# Nanobody variants against a DUF4262 domain-containing protein

Target, a DUF4262 domain-containing protein: MLQILDVWGEGRIVQRMNGEDLITGFNDAYNLNKAGQLISNGPFAGGHIPNLIVVWEYDAPDFPLDDHAVPHVTLMGAPITRHVAEEMCRVVARHGKIYLYDPNETDRRMFEAVAIDQGMQLLGRFHPAELDPPFNEITLLAAYVYRAPTSPLPRPKTEH

Starting nanobody binder, numbered sequentially along the chain: QVQLQESGGGLVQAGGSLRLSCAASGRTSRLFSMGWFRQAPGKEREFVATITLSSGRTYYTDSVKGRFTISRDNAKNTVYLQMNSLKPDDTAVYYCAALGRLSSVSDGNVGFPYWGQGTQVTVSS

Co-folded model of the target and the binder:
């Protein structure tokens, strides 16, 4: 069952971040990327991305996933377009979490505005080591963590 | 388990129009999106347009915006590419592609694209 979606991922979670195993350990983690994208860095550079979920392009793809289907969504240091932010919020499960590792500040602020509009709550900025496995195994500097609501918020009733 | 059949290619004068069709058959209930790619001789296959089947949302590569329109007929499991104001640079083999929705972690259906056989479009000066 799909538990983790790494947006623009190349296998960091699936590889357990030690760089020696490409597809071991966490079988329910998937990488969202373009068809034909290869691992770009590290000891596995040039290799095929494990557990790949394909999109057609980077700018405004619809993710091929149902609403609220994914308990955990990550994005690690890659640019975030508004449409991608909206899709991340659409696919994250109710009570699920979105983790932005080392985002640039402009993209983080835009993502947060989209997330708040969708009823998400910022839980905080964490050092990855403070997070539950496998999210604590990411060797980046910081994670901004957002939690999805239990249900869509109803629109406010008519006021005067 | 999904088959794609393109049609509508051919020879057309610059400035003219063509309409491509792609009919999907087989296990189409899990299809999420369909789209068009093209490949000119000696070039890499490039993205042209896509449509999300449930919402009808479209996205186009810059070079075709305003000239090409992708659309769908869900009752026929068919997508269309209306190509207007054709240029010689649009000459290519056009491929239909389809993408299934991920609904299972079991084997084989993890977002792999399905491809049609291609249809030739030739735009003469």
């Amino acid at each position: 069952m799909l538990q983790i979606l790494d947006v623009w991922g190349e296998g960091r979670i699936v590889q357990r971040m030690n760089g020696e195993d490409l597809i071991t350990g966490f079988n329910d983690a998937y990488n969202l990327n373009k068809a034909g994208q290869l691992i770009s860095n590290g000891p596995f550079a040039g290799g095929h991305i494990p557990n790949l979920i394909v999109v057609w392009e980077y700018d405004a793809p619809d993710f091929p996933l149902d609403d609220h289907a994914v308990p955990h969504v990550t994005l690690m240091g890659a640019p975030i377009t508004r449409h991608v932010a909206e899709e991340m919020c659409r696919v994250v499960a109710r009570h699920g979490k979105i983790y932005l590792y080392d985002p640039n500040e402009t993209d983080r602020r835009m993502f947060e505005a989209v997330a708040i509009d969708q009823g998400m709550q910022l839980l905080g900025r964490f050092h990855p080591a403070e997070l539950d496995p496998p999210f604590n195994e990411i060797t980046l500097l910081a994670a901004y963590v957002y939690r999805a609501p239990t249900s869509p918020l109803p629109r406010p009733k008519t006021e005067h | 388990q999904v088959q794609l059949q393109e049609s509508g290619g051919g020879l057309v004068q610059a400035g003219g129009s063509l309409r491509l069709s792609c009919a999907a058959s087989g296990r189409t209930s899990r299809l999420f999106s369909m789209g068009w790619f093209r490949q000119a001789p000696g070039k890499e296959r490039e993205f042209v347009a896509t449509i999300t089947l449930s919402s009808g949302r479209t996205y186009y590569t810059d070079s075709v915006k305003g000239r090409f329109t992708i659309s769908r007929d869900n009752a026929k499991n068919t997508v269309y590419l209306q190509m207007n104001s054709l240029k010689p640079d649009d000459t290519a083999v056009y491929y239909c592609a389809a993408l299934g929705r991920l609904s299972s972690v079991s084997d084989g259906n993890v977002g792999f694209p399905y491809w049609g056989q291609g249809t030739q479009v030739t735009v003469s000066s």

Every structure here is a model, and every statement about binding is a prediction drawn from such models, not a measurement.

## The CDR loops around target Trp56 and Asp62

The first variant, T52K in CDR2, is predicted to be very harmful relative to the starting design. Binder Thr52 hydrogen-bonds to target Asp62, and with lysine there the complex cannot be placed reliably. A positive charge might seem suited to an aspartate, but the long side chain probably cannot fit where a short hydroxyl group does. Threonine stays.

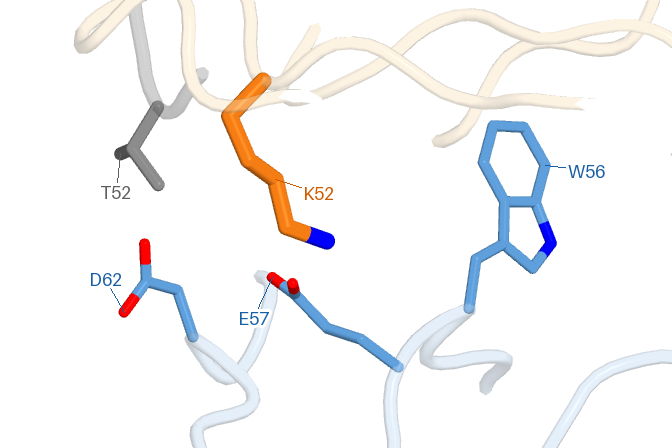
T52K beside target Trp56, Glu57 and Asp62, with the old side chain in gray, the new one in orange and target residues in blue. Throughout, dashed lines are the polar contacts of just the one model drawn; the text goes by what most predictions agree on, which may be fewer bonds.

Together, L102I and V105L in CDR3 are predicted to be helpful. Binder Ile102 keeps the leucine's packing against target Ile53 and Leu65 and its backbone hydrogen bond with Pro64. Binder Leu105 rests on target Tyr30, whereas the valine touched both Tyr30 and Met1. These contacts do not explain the gain, and neither mutation can be credited alone. This variant becomes the best design so far.

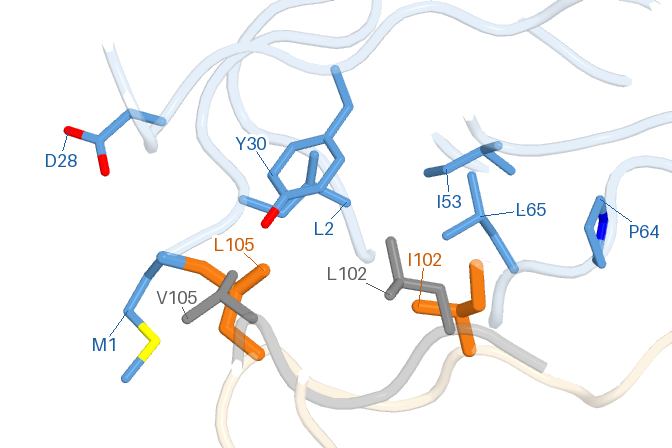
L102I and V105L with target Met1, Tyr30, Ile53, Pro64 and Leu65.

In CDR1, S33D is predicted to be harmful. The aspartate preserves the serine's hydrogen bond to target Trp56, and binder Trp115 even gains contact with that ring. The likely cost is a charge partly buried against an aromatic residue, where a neutral hydroxyl can make the same bond more cheaply. Ser33 is kept.

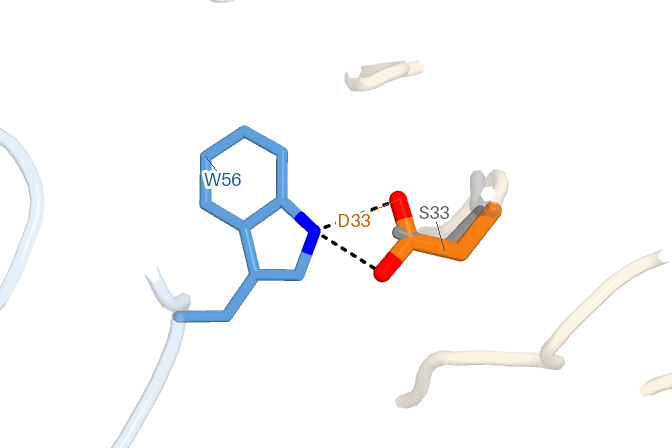
S33D beside target Trp56.

Combining R57Y in CDR2 with I102V in CDR3 is predicted to be very harmful. Binder Arg57 forms a salt bridge with target Asp62, hydrogen-bonds to the backbone of Ala60, and packs against Asp62 and the helix residue His83. Tyrosine retains only the packing. Binder Val102 makes the same contacts as isoleucine, although binder Pro113 slips off target Val54. The lost polar bonds are the likelier cause, and both mutations are dropped.

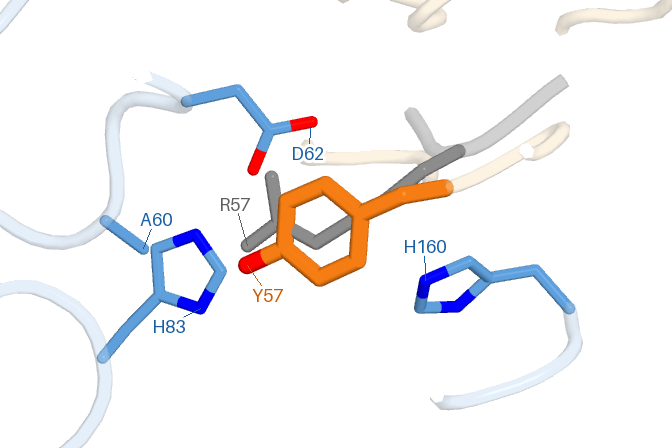
R57Y with target Ala60, Asp62 and His83.

On its own, R57Y is also predicted to be very harmful, so it needs no second mutation to do the damage. The tyrosine now lies against target Glu57, with none of the arginine's contacts. The binder also loses the hydrogen bonds from Thr50 to target Trp56 and from Thr52 to target Asp62, and its Phe47 leaves target Glu57. A new salt bridge from binder Arg30 to target Asp66 does not compensate. Arginine, which appears to anchor this side of the interface, stays.

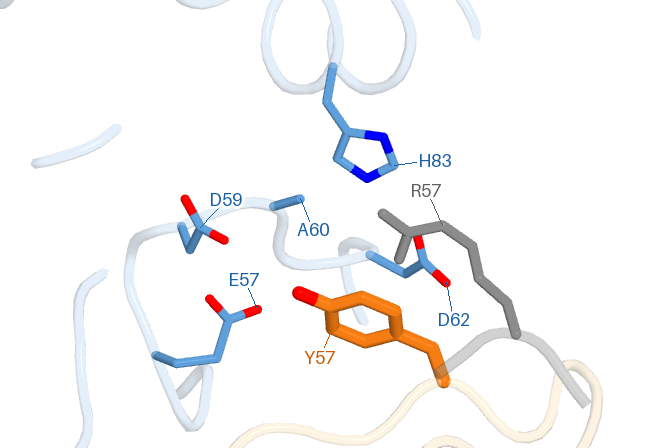
R57Y with target Glu57, Asp59, Ala60, Asp62 and His83.

## The surface around target Val54, Trp56 and Pro64

P113F, near the end of CDR3, is predicted to be helpful. Binder Pro113 lies against target Val54 and Trp56. Phenylalanine keeps both contacts and reaches target Ala35, while binder Ser33 now packs against Trp56 as well as bonding to it. The larger ring probably covers this hydrophobic patch more fully. The mutation joins the best design so far.

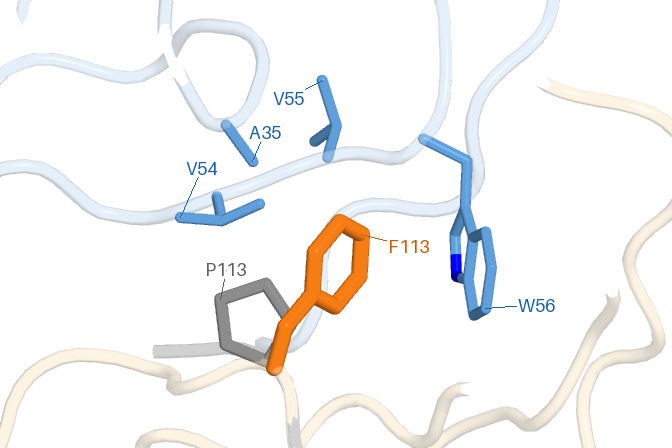
P113F with target Ala35, Val54, Val55 and Trp56.

The pair T50V in CDR2 and G108V in CDR3 is predicted to be very harmful. Valine at binder position 50 still touches target Trp56 but lacks the hydroxyl for threonine's hydrogen bond. Binder Gly108 has a backbone hydrogen bond to target Tyr30, which Val108 only grazes.

The binder also shifts, losing the hydrogen bonds of its Ser33 and Thr52 and bringing its Arg101 near the like charge of target Arg90. A new salt bridge between binder Arg57 and target Glu57 is not enough to offset this. Either mutation could be responsible, and neither is kept.

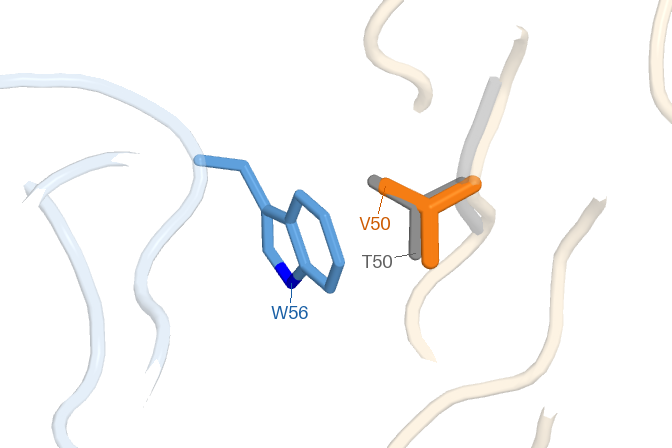
T50V beside target Trp56, with the old binder laid onto the new pose.

A variant with F32I in CDR1 and R101H in CDR3 is predicted to be highly harmful. Binder Phe32 spans target Asp62, Phe63 and Pro64, while binder Arg101 only brushes target Pro64 and Asp66 in the current model. The variant has no dependable binding arrangement. Losing the broad aromatic face is the more plausible cause, though the two mutations are not separated. Both are set aside.

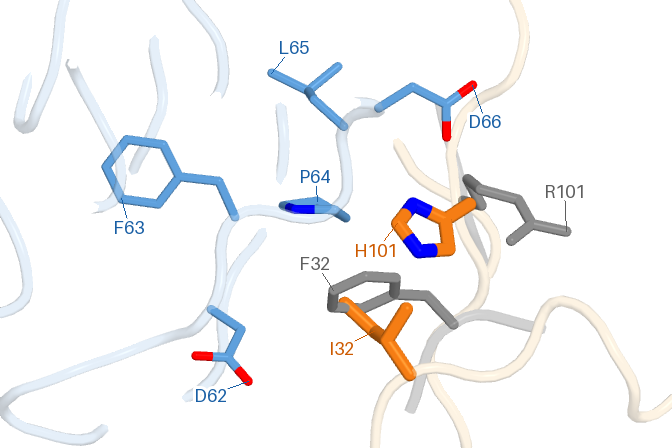
F32I and R101H with target Asp62, Phe63, Pro64, Leu65 and Asp66.

R101K with I102L, both in CDR3, is predicted to be harmless, with no real gain. Binder Lys101 forms a salt bridge to target Asp66, where arginine is only in glancing contact. Binder Leu102 reproduces the isoleucine's packing on target Ile53 and Leu65 and its backbone bond with Pro64. The site seems to accept either hydrophobic isomer, and the salt bridge may be too exposed to add much. The best design so far is unchanged.

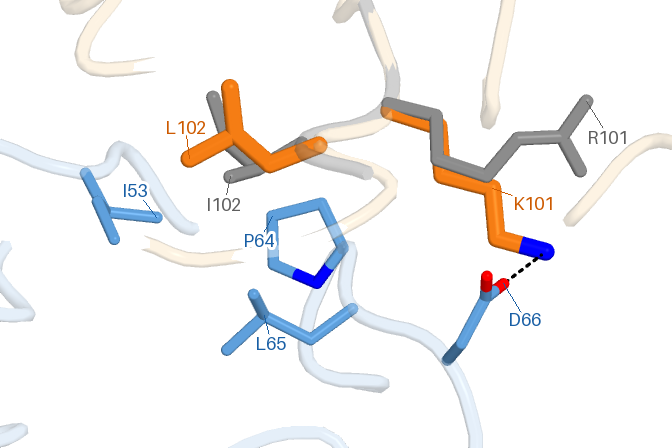
R101K and I102L with target Ile53, Pro64, Leu65 and Asp66.

## CDR1, CDR2 and CDR3 along the target's central strand and loop

S33A in CDR1 plus R57E in CDR2 is predicted to be very harmful. The model no longer settles on a trustworthy complex. Alanine removes the hydroxyl that bonds to target Trp56, and glutamate puts a negative charge where arginine pairs with target Asp62. Repulsion would fit the earlier sensitivity of binder position 57, but its share of the loss is unknown. Neither mutation carries forward.

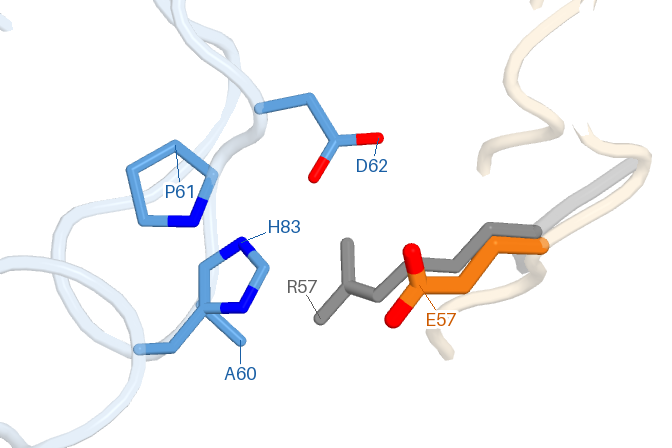
R57E with target Ala60, Pro61, Asp62 and His83.

Within CDR3, R101V with F113L is predicted to be strongly harmful. Binder Val101 skims target Pro64 and Asp66 much as arginine does. Binder Leu113 holds only target Trp56, giving up the phenylalanine's contacts with Ala35 and Val54. Elsewhere, binder Tyr59 loses its hydrogen bond to target Asp59, and binder Ser33 and Arg57 lose some packing. Poorer coverage of the hydrophobic patch is the likelier explanation, and the pair is dropped.

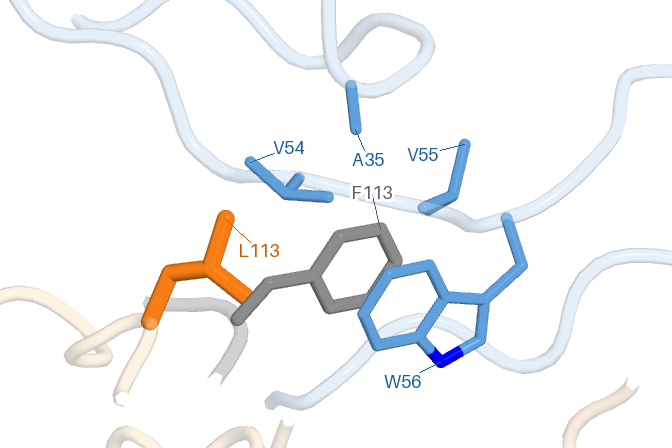
F113L with target Ala35, Val54, Val55 and Trp56.

Two other CDR3 mutations, I102S and G111Y, are together predicted to be very harmful. No reliable complex emerges. Serine takes away the hydrophobic side chain that meets target Ile53 and Leu65. Tyrosine adds a large ring where binder Gly111 lightly touches target Leu52 and Val54, perhaps with little room to spare. Either could disrupt the loop's fit, and both are discarded.

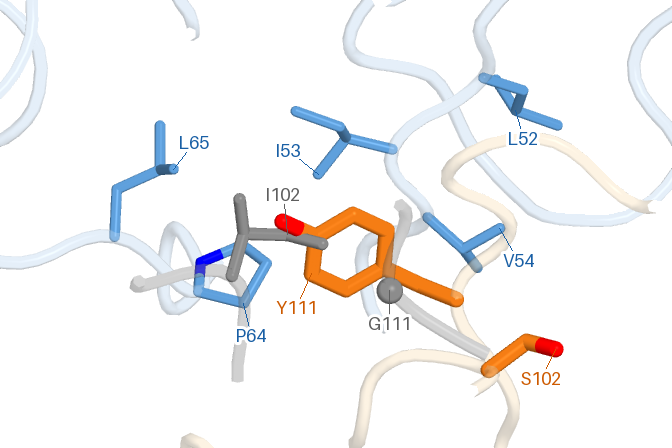
I102S and G111Y with target Leu52, Ile53, Val54, Pro64 and Leu65.

R57K in CDR2 and G111S in CDR3 are likewise predicted to be very harmful as a pair. The binder's placement again becomes uncertain. Lysine keeps the charge but lacks arginine's flat, branched end, which may be needed to engage target Asp62 and the Ala60 backbone at once. Alternatively, binder position 111 may need glycine's small size or backbone freedom. Arg57 and Gly111 both stay.

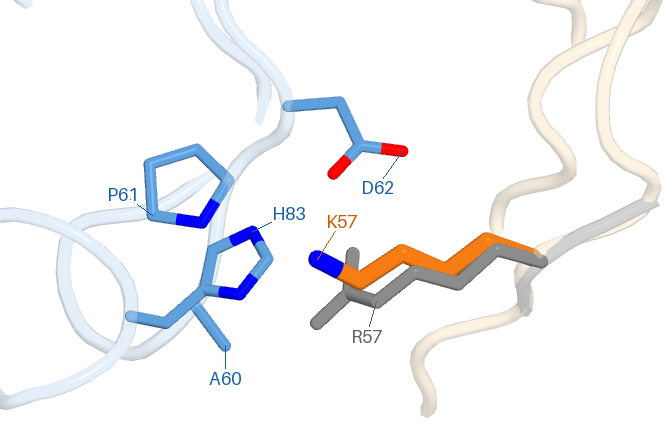
R57K with target Ala60, Pro61, Asp62 and His83, with the variant laid onto the earlier design's pose.

For S33L in CDR1 with G100I in CDR3, the change is predicted to be very harmful. This variant also gives no credible complex. Leucine cannot make the serine's hydrogen bond to target Trp56 and may crowd the ring. Isoleucine replaces a flexible glycine that only just reaches target Pro64. The result fits a preference for a small, neutral, polar residue at binder position 33, without proving it. Neither is retained.

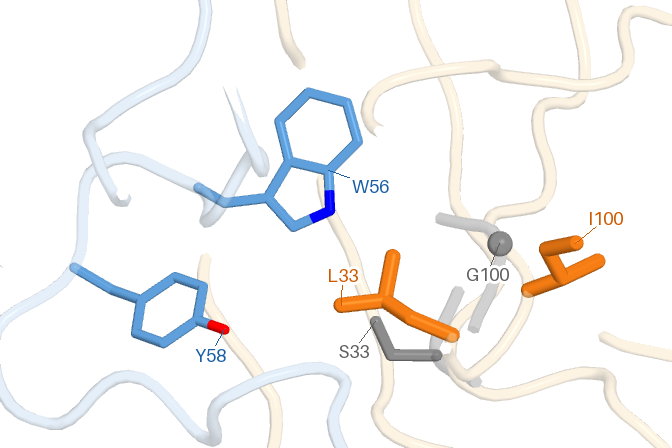
S33L and G100I with target Trp56 and Tyr58.

The neighboring CDR3 mutations G100F and R101N are predicted to be harmless, leaving binding about the same. Binder Phe100 touches target Pro64 as lightly as glycine does, so this position can accept bulk, at least in this pairing. Binder Asn101 packs against target Pro64 and Leu65 and hydrogen-bonds to Asp66. Binder Arg30 and Ser103 also engage that aspartate, while binder Val110 loses target Leu52. The added contacts bring no net benefit, and the best design so far stands.

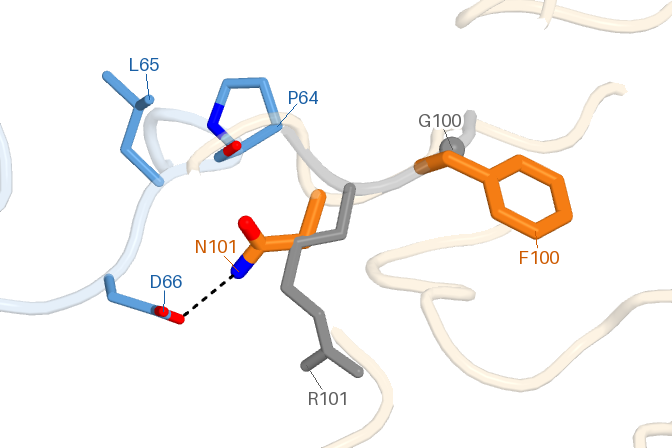
G100F and R101N with target Pro64, Leu65 and Asp66.

## The CDR2 tip and the floor beneath target Trp56

At the tip of CDR2, S54K with S55T is predicted to be helpful. Binder position 54 has no consistent target contact before or after, and Thr55 gives up the serine's faint contact with target Asp62. Direct contacts therefore do not account for the gain. Lysine may offer long-range attraction to the target's acidic loop, or the pair may alter the shape of CDR2. Both enter the best design so far.

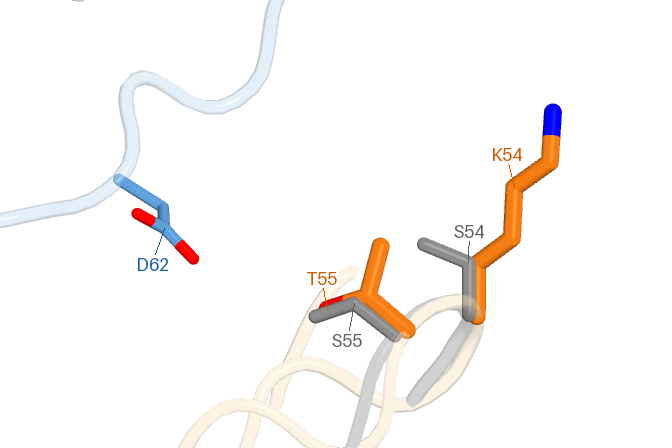
S54K and S55T near target Asp62.

G35V, at the end of CDR1, is predicted to be very harmful. Binder Gly35 scarcely touches target Trp56, whereas valine packs against it. However, binder Ser33 loses both its hydrogen bond and its packing with that ring, and binder Phe47 loses target Glu57. New contacts from binder Thr52 and Thr55 to target Asp62, and from binder Arg101 to target Asp66, do not make up for this. Glycine probably leaves the space the tryptophan needs, and it is kept.

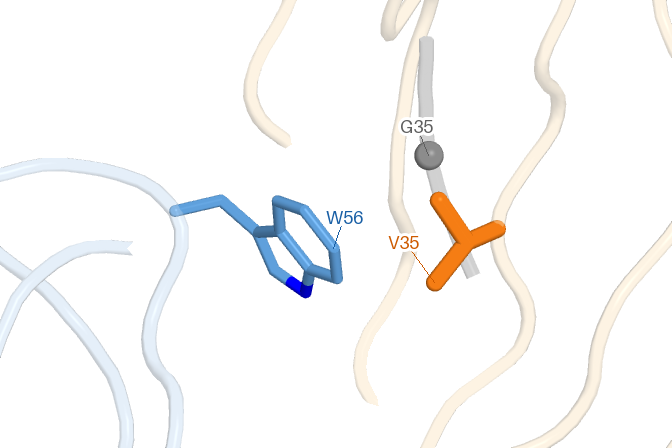
G35V beside target Trp56.

## What this target wants from a binder

The best design overall carries S54K, S55T, L102I, V105L and P113F. Its interface is modelled with confidence, and it is predicted to bind far better than the starting design.

Final sequence: QVQLQESGGGLVQAGGSLRLSCAASGRTSRLFSMGWFRQAPGKEREFVATITLKTGRTYYTDSVKGRFTISRDNAKNTVYLQMNSLKPDDTAVYYCAALGRISSLSDGNVGFFYWGQGTQVTVSS

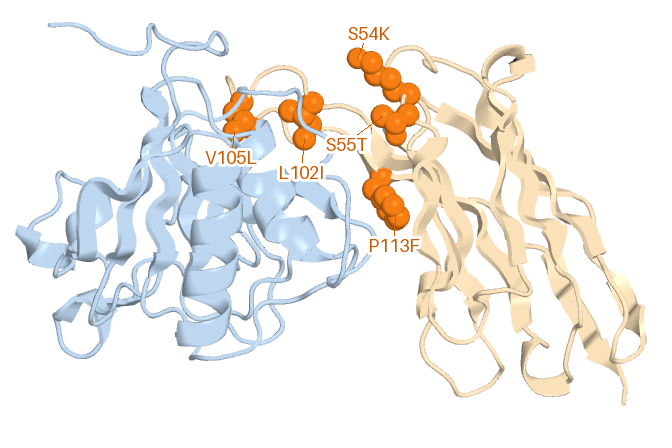
The final complex, with the target in pale blue, the binder in pale orange and side chains that differ from the start as orange spheres.

The predictions favor a close-fitting pocket for target Trp56. Binder Phe37, Phe47, Ala97 and Leu99 line it, the small neutral hydroxyls of Ser33 and Thr50 supply hydrogen bonds, and Gly35 leaves room. Phenylalanine at binder position 113 extends the hydrophobic cover to target Val54 and Ala35.

At the target's acidic loop, they favor binder Arg57 and the short Thr52, both engaging target Asp62. Binder Tyr59 bonds to target Asp59, and the ring of binder Phe32 lies across target Asp62 to Pro64. Binder Lys54 and Thr55 are favored as a pair, for reasons the contacts leave open.

Along CDR3, they favor isoleucine or leucine at position 102 against target Ile53 and Leu65. In the final model, binder Leu105 and Val110 pack around target Tyr30, and binder Gly108 bonds to it through the backbone. Positions 100 and 101 appear more tolerant, and extra bonds to target Asp66 bring no clear predicted gain.

The predictions argue against lysine at binder position 52, tyrosine at 57, a negative charge at 33 and added bulk at 35. Less certainly, because the evidence comes from paired mutations, they also disfavor other replacements for Arg57, removing the hydroxyls at 33 and 50, losing the rings at 32 and 113, a small polar residue at 102, and side chains at Gly108 or Gly111.